# Nanobody substitutions against Legionella excisionase

On Legionella excisionase, this nanobody covers a helix near the C-terminus and a neighbouring loop, a surface that mixes aromatic, aliphatic and acidic side chains.

Target: MTKEQYFSREHPRYIPVPNWDIHYEWPSKSALRNLIFHKKTNGFDKVVVKVGKRVLINEAAFFEWVANQGKGV

Starting nanobody: QVQLQESGGGLVQPGGSLRLSCAASGFTSSKSIIYWVRQAPEKGLEWVSTIPLKSGETYYKESVKGRFTVSRDNAKNTLYLQMNSLKPEDAAQYYCATVRKTKGHNFEFYRGQGTQVTVSS

This is the structural model for those sequences.
């Protein structure tokens, strides 16, 4: 995600990693941190945004990323 | 085995309505997170809505809020996307998708073949 996408007219929800489980049962916080750890190889760098020291998940980008992971091969 | 089958797409005029269905098999949809995405010509894949398992909350892309409603019929193991006040920009191939956790923090990702929604004058 570029800065321009982040500040576009469409304002996706950004969820801090520690708060993800308030909204969604999957992935767990530890699984999310694992996805972020590997972000340079799994494409999750498109999903994660840092604002200052906060690590946030772009909700829309997350589900778009998941949908692009394939067909359950 | 997990399968998802979208249906209910078609051609409508602007302002019209369609109800899409996502028939699930090989898993219990009421115990899984399921979401709708769409892909239009010359656009990337776009998130539309998600039904998380927790609390019965539903989440929507901002541009579809108030027009689209996602719901679940547990007896039929089927999810629905009710689309009202359709606009030309809503024309796309619509997919439902889910994810299943496997061992060792691995995941399997599933998506149906999609159903086409066309909005034309």

All complexes are modelled, and all outcomes are predicted from them rather than measured. Numbering is sequential along each chain, with no antibody scheme. Each step modifies the current lead, the best design so far.

## Step 1: K54R, N106D, F107L, F109Y

Problem: Is this variant predicted to be stronger, weaker or unchanged?

Solution: About unchanged, so the starting design stays. Binder residue 107 trades target Trp26 for target Pro27 and Leu35, while binder Tyr109 adds target Trp65. Gains and losses may cancel.

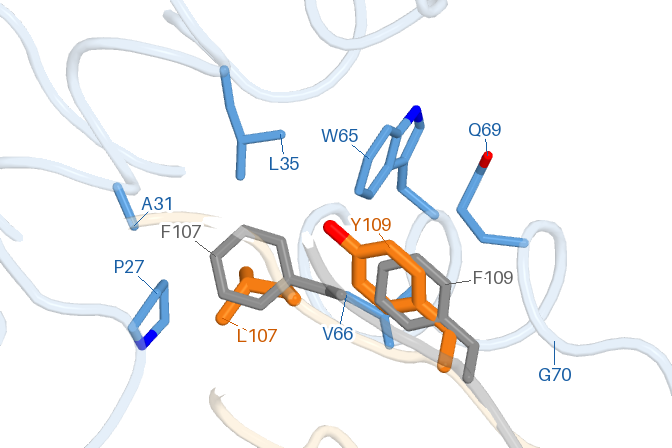
F109Y and F107L near target Pro27, Leu35 and Trp65, with old side chains gray, new ones orange and target residues blue. Each close-up shows one of several predicted models, with close polar atoms joined by dashes; the description keeps to bonds found in a majority of the models.

## Step 2: Y35L, E57R

Problem: Does this pair leave binding unchanged?

Solution: No, predicted binding goes up, and both substitutions carry forward. In CDR1, leucine keeps tyrosine's contacts with target Phe63 and Val66 but gives up Ala67. It may suit this nonpolar patch, although E57R, grazing target His23, could contribute.

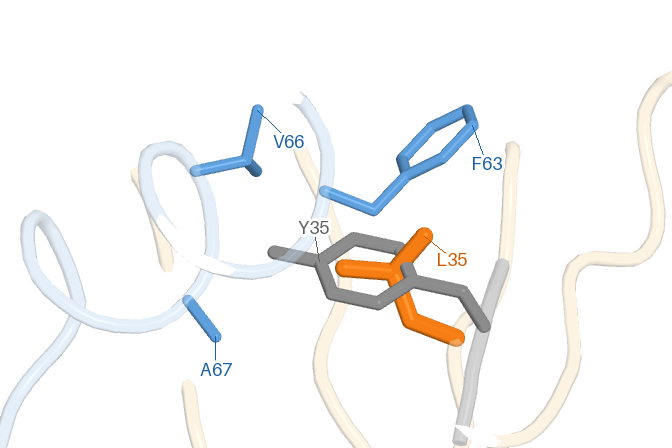
Y35L beside target Phe63, Val66 and Ala67.

## Step 3: P52D, K54L, F109W

Problem: How does this variant stack up against the current lead?

Solution: Far behind in predicted binding. CDR2 loses proline's contact with target Tyr24 and lysine's hydrogen bonds to target Asp21 and Glu25, probably loosening its hold on the loop.

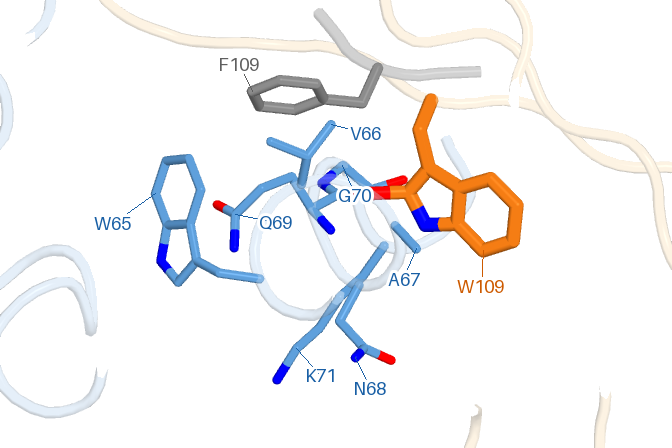
F109W beside target Val66, Gln69 and Gly70.

## Step 4: I33F, L35Y, F109H

Problem: Which bin fits this trio: stronger, weaker or no change?

Solution: Predicted stronger, and it becomes the current lead. In a shifted pose, binder Phe33 meets the target's aromatic Tyr24, Trp26, Phe62 and Phe63, where isoleucine reaches only Trp26. Binder His109 hydrogen-bonds to the backbone of target Ala67. Either could help.

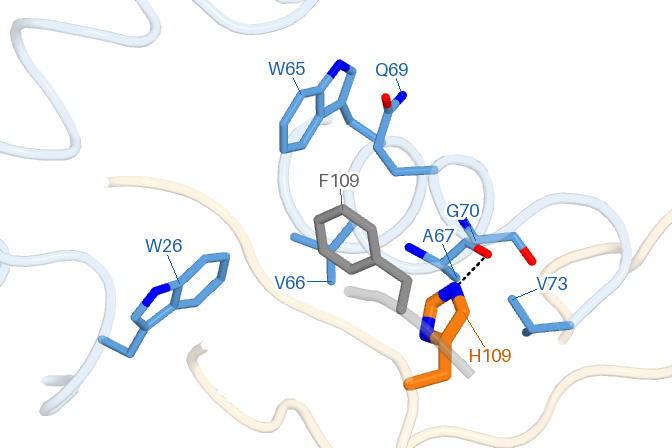
F109H near target Val66, Ala67 and Gly70.

## Step 5: K101F, H105D, F107M

Problem: Do these CDR3 substitutions leave binding unchanged?

Solution: No, predicted binding falls sharply. The binder shifts, with position 105 losing target Ser30 and Asn34, and position 107 losing target Trp26 and Val66. Thinner packing may be responsible.

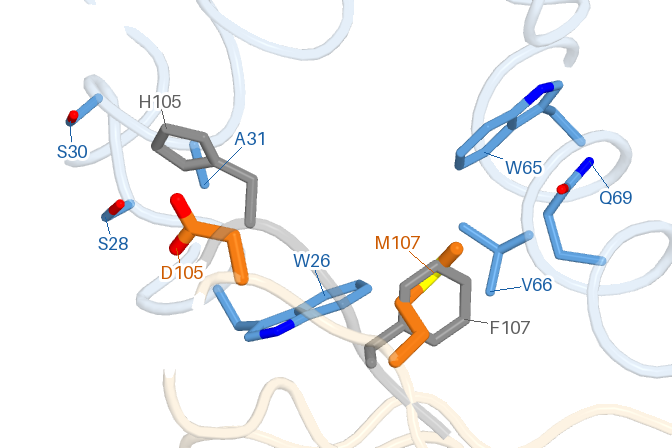
F107M and H105D near target Trp26, Ser30 and Trp65.

## Step 6: K31Q, S32Y, F33L

Problem: How does this CDR1 variant compare with the current lead?

Solution: It is predicted to be ahead, and takes over. As the pose changes, binder Tyr32 lies against target Glu25 and Trp26, where serine only brushes Glu25. That broader surface may outweigh binder Gln31 letting go and binder Leu33 retaining only target Phe63.

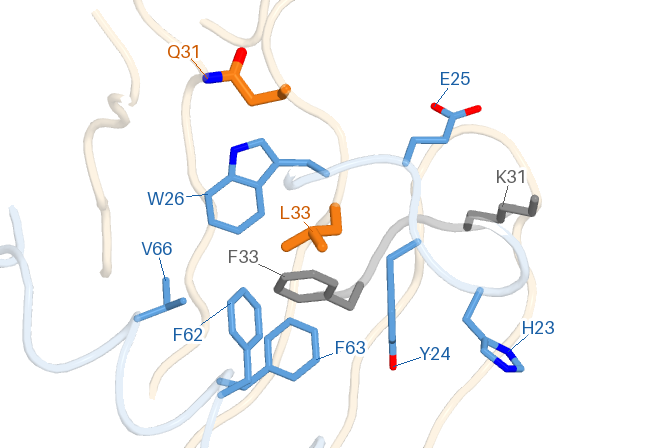
F33L and K31Q near target Glu25, Trp26 and Phe63.

## Step 7: Y32F, P52N, Y59L, F107S

Problem: Is the result stronger, weaker or unchanged?

Solution: Predicted to be far weaker. The model cannot place this variant reliably, so its contacts are unknown. All four replaced residues touch target Tyr24 or Trp26, suggesting disrupted aromatic packing.

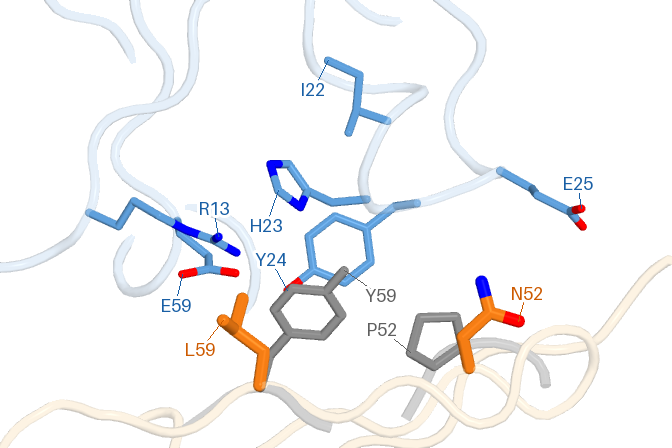
Y59L and P52N near target His23 and Tyr24, with the variant laid onto the earlier design's pose.

## Step 8: Q31K, L33F, H109F

Problem: Do these reversions leave binding unchanged?

Solution: No, modelled binding drops steeply. Binder residue 109 moves from target Val66 and Ala67 to Trp65 and Gln69, and binder Tyr35 slips off target Phe63. The altered seating apparently costs more than binder Phe33 gains at target Trp26.

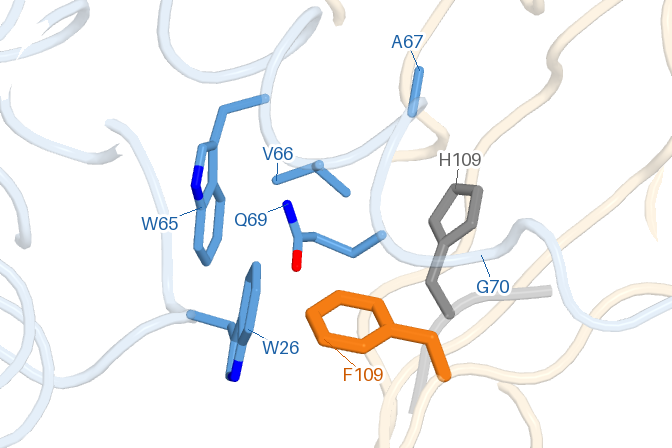
H109F beside target Trp65, Ala67 and Gln69.

## Step 9: Q31K, Y35L, H109F

Problem: Where does this variant stand against the current lead?

Solution: Roughly level in predicted binding, so it is not kept. Binder Leu35 holds target Phe63, and binder Phe109 spans target Trp26, Trp65, Val66 and Gln69. Contacts lost by binder His105 may offset the gain.

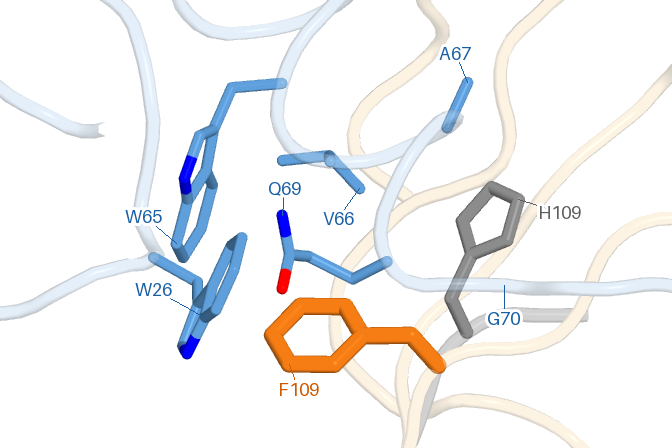
H109F near target Trp26, Trp65 and Val66.

## Step 10: Y32L, Y59L, V99F

Problem: Does this set belong under stronger, weaker or no change?

Solution: Much weaker, by prediction. In a shifted pose, CDR2 residue 59 leaves target Arg13, His23 and Tyr24 for Glu59 and Phe63. Leucine's side chain cannot replace tyrosine's hydrogen bond to His23, which may matter alongside binder residue 32 losing target Glu25.

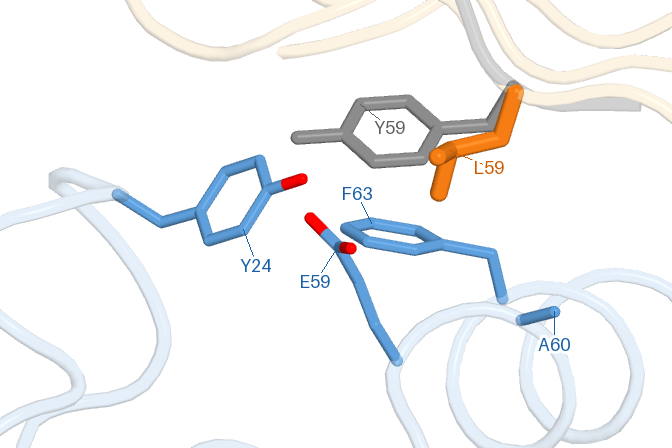
Y59L near target Tyr24, Glu59 and Phe63, with the old binder laid onto the new pose.

## Step 11: Y32I, P52A, H105D

Problem: Is binding the same after these substitutions?

Solution: No, predicted binding goes down. Binder position 32 loses target Glu25, position 52 loses target Tyr24, and position 105 keeps only target Ala31. The smaller side chains probably cover too little.

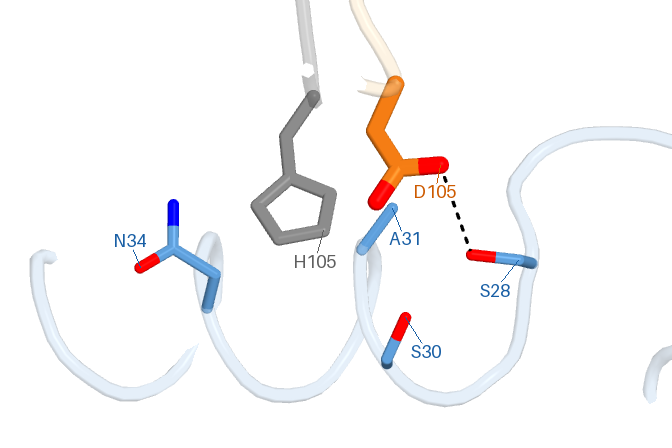
H105D beside target Ser30, Ala31 and Asn34.

## Step 12: Q31K, H109F

Problem: How does this pair stack up against the current lead?

Solution: Far behind in modelled binding. The nanobody moves, and its Leu33 and Tyr35 both leave target Phe63. Step 9 differs only by Y35L, so leucine is clearly favored in this background, perhaps because it lets binder Phe109 settle in.

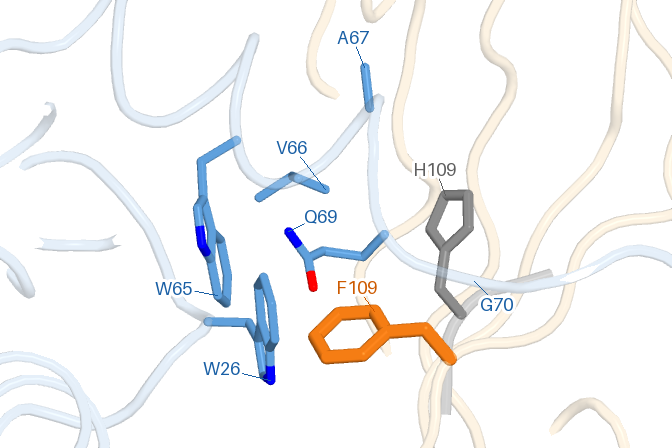
H109F near target Trp65, Val66 and Gln69.

## Step 13: Q31K, Y35L

Problem: Is this a stronger binder, a weaker one or neither?

Solution: A far weaker one in the prediction. Leucine removes binder Tyr35's hydrogen bond to the backbone of target Ala67, and binder Tyr32 loses target Trp26. Step 9 differs only by H109F, suggesting that binder Leu35 and Phe109 work as a pair.

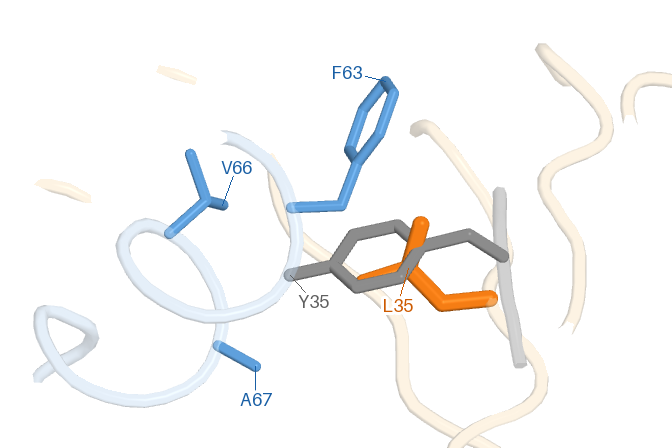
Y35L near target Phe63, Val66 and Ala67.

## Step 14: Y32R, L33E, Y59H, Y110F

Problem: Do these four leave binding unchanged?

Solution: No, expected binding decreases. Binder Arg32 finds no lasting partner, while binder Glu33 leaves target Phe63 to hydrogen-bond with the backbone of target Glu25 and Trp26. Those bonds may not repay placing charge on an aromatic patch.

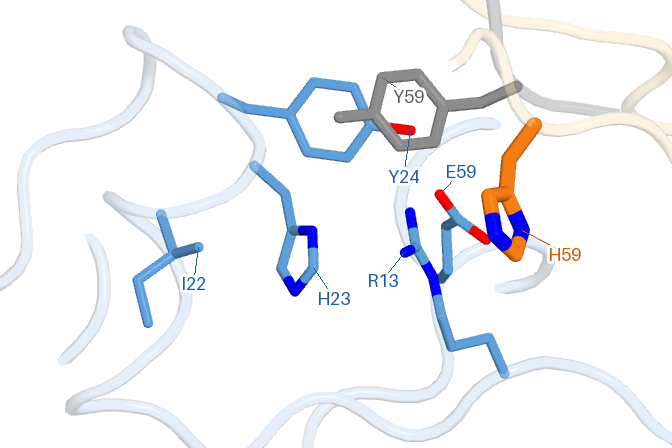
Y59H among target Arg13, His23 and Glu59.

## Step 15: Y32S, H105D, F107M

Problem: How does this variant fare against the current lead?

Solution: It is predicted to trail. Binder Ser32 loses target Glu25, binder Asp105 only skims target Ser28, and binder Met107 gives up target Val66 and Gln69. Reduced packing is again a plausible cause.

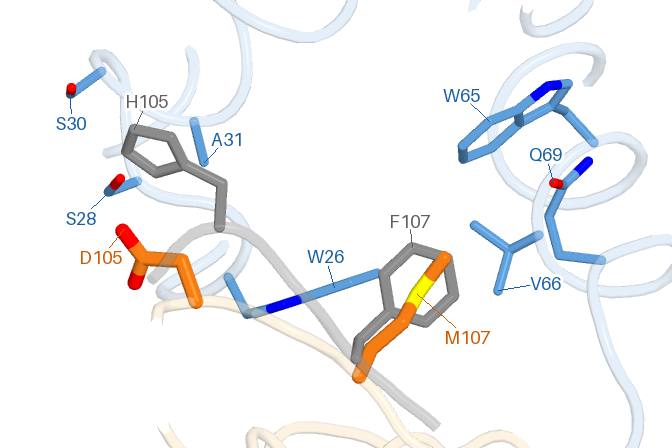
F107M and H105D near target Trp26, Ser28 and Trp65.

## Step 16: Y35I, P52I, V99W

Problem: Which bin fits here: stronger, weaker or no change?

Solution: Predicted much weaker. Binder Trp99 adds target Val66, but binder Ile52 loses target Tyr24, and binder Ile35 lacks the hydrogen bond to target Ala67. Other CDR2 contacts also disappear, suggesting that this loop fits less closely.

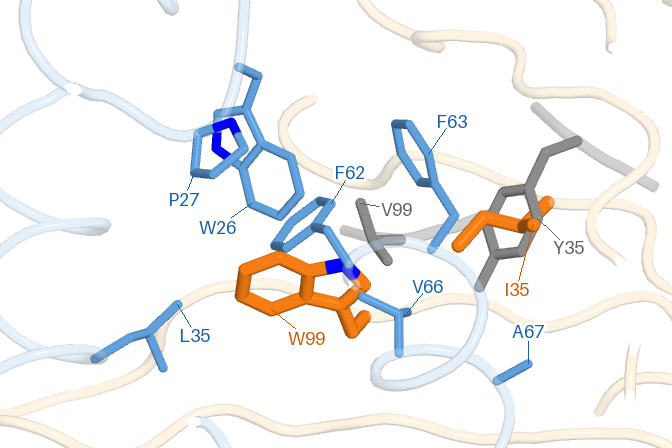
V99W and Y35I near target Trp26, Phe63 and Val66.

## Step 17: L33F, Y35L, F107M, H109F

Problem: Does this combination leave binding unchanged?

Solution: No, predicted binding rises, and all four are kept. Binder Phe33 extends from target Phe63 to Trp26, Phe62 and Val66. Binder Met107 keeps only target Trp26, while binder Phe109 takes over target Trp65, Val66 and Gln69 and also reaches Trp26. This fits the pairing of binder Leu35 with Phe109, though no substitution is isolated.

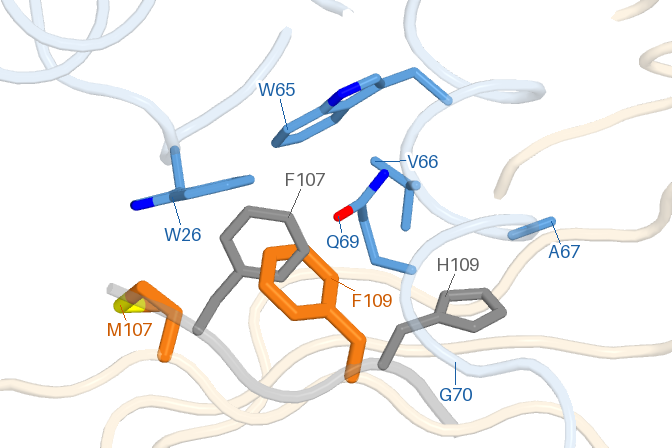
H109F and F107M near target Trp26, Trp65 and Gln69.

## What this target wants

Step 17 gives the best design, predicted to bind far better than the start. It carries K31Q, S32Y, I33F, Y35L, E57R and F107M.

Final nanobody: QVQLQESGGGLVQPGGSLRLSCAASGFTSSQYFILWVRQAPEKGLEWVSTIPLKSGRTYYKESVKGRFTVSRDNAKNTLYLQMNSLKPEDAAQYYCATVRKTKGHNMEFYRGQGTQVTVSS

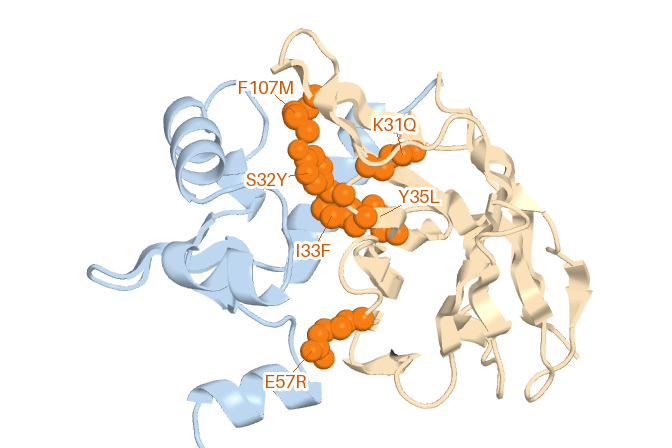
The final complex, with target pale blue, binder pale orange and side chains that differ from the start as orange spheres.

The predictions favor broad hydrophobic cover over target Trp26, Phe63 and Val66, supplied by aromatic binder residues at 32, 33 and 109 with a compact leucine at 35. These choices are coupled: binder Leu35 fares best with Phe109, and Tyr35 with His109.

They also favor keeping binder Pro52 against target Tyr24 and binder Tyr59 hydrogen-bonded to target His23. The binder's framework residues Val37, Leu45 and Trp47 rest on the helix, but no step varies them.

The combinations to avoid are those that shrink binder Tyr32, put charge at binder 32 or 33, replace binder Pro52 or Tyr59, or include H105D. Each of these appears only alongside other substitutions, so its individual cost remains an inference.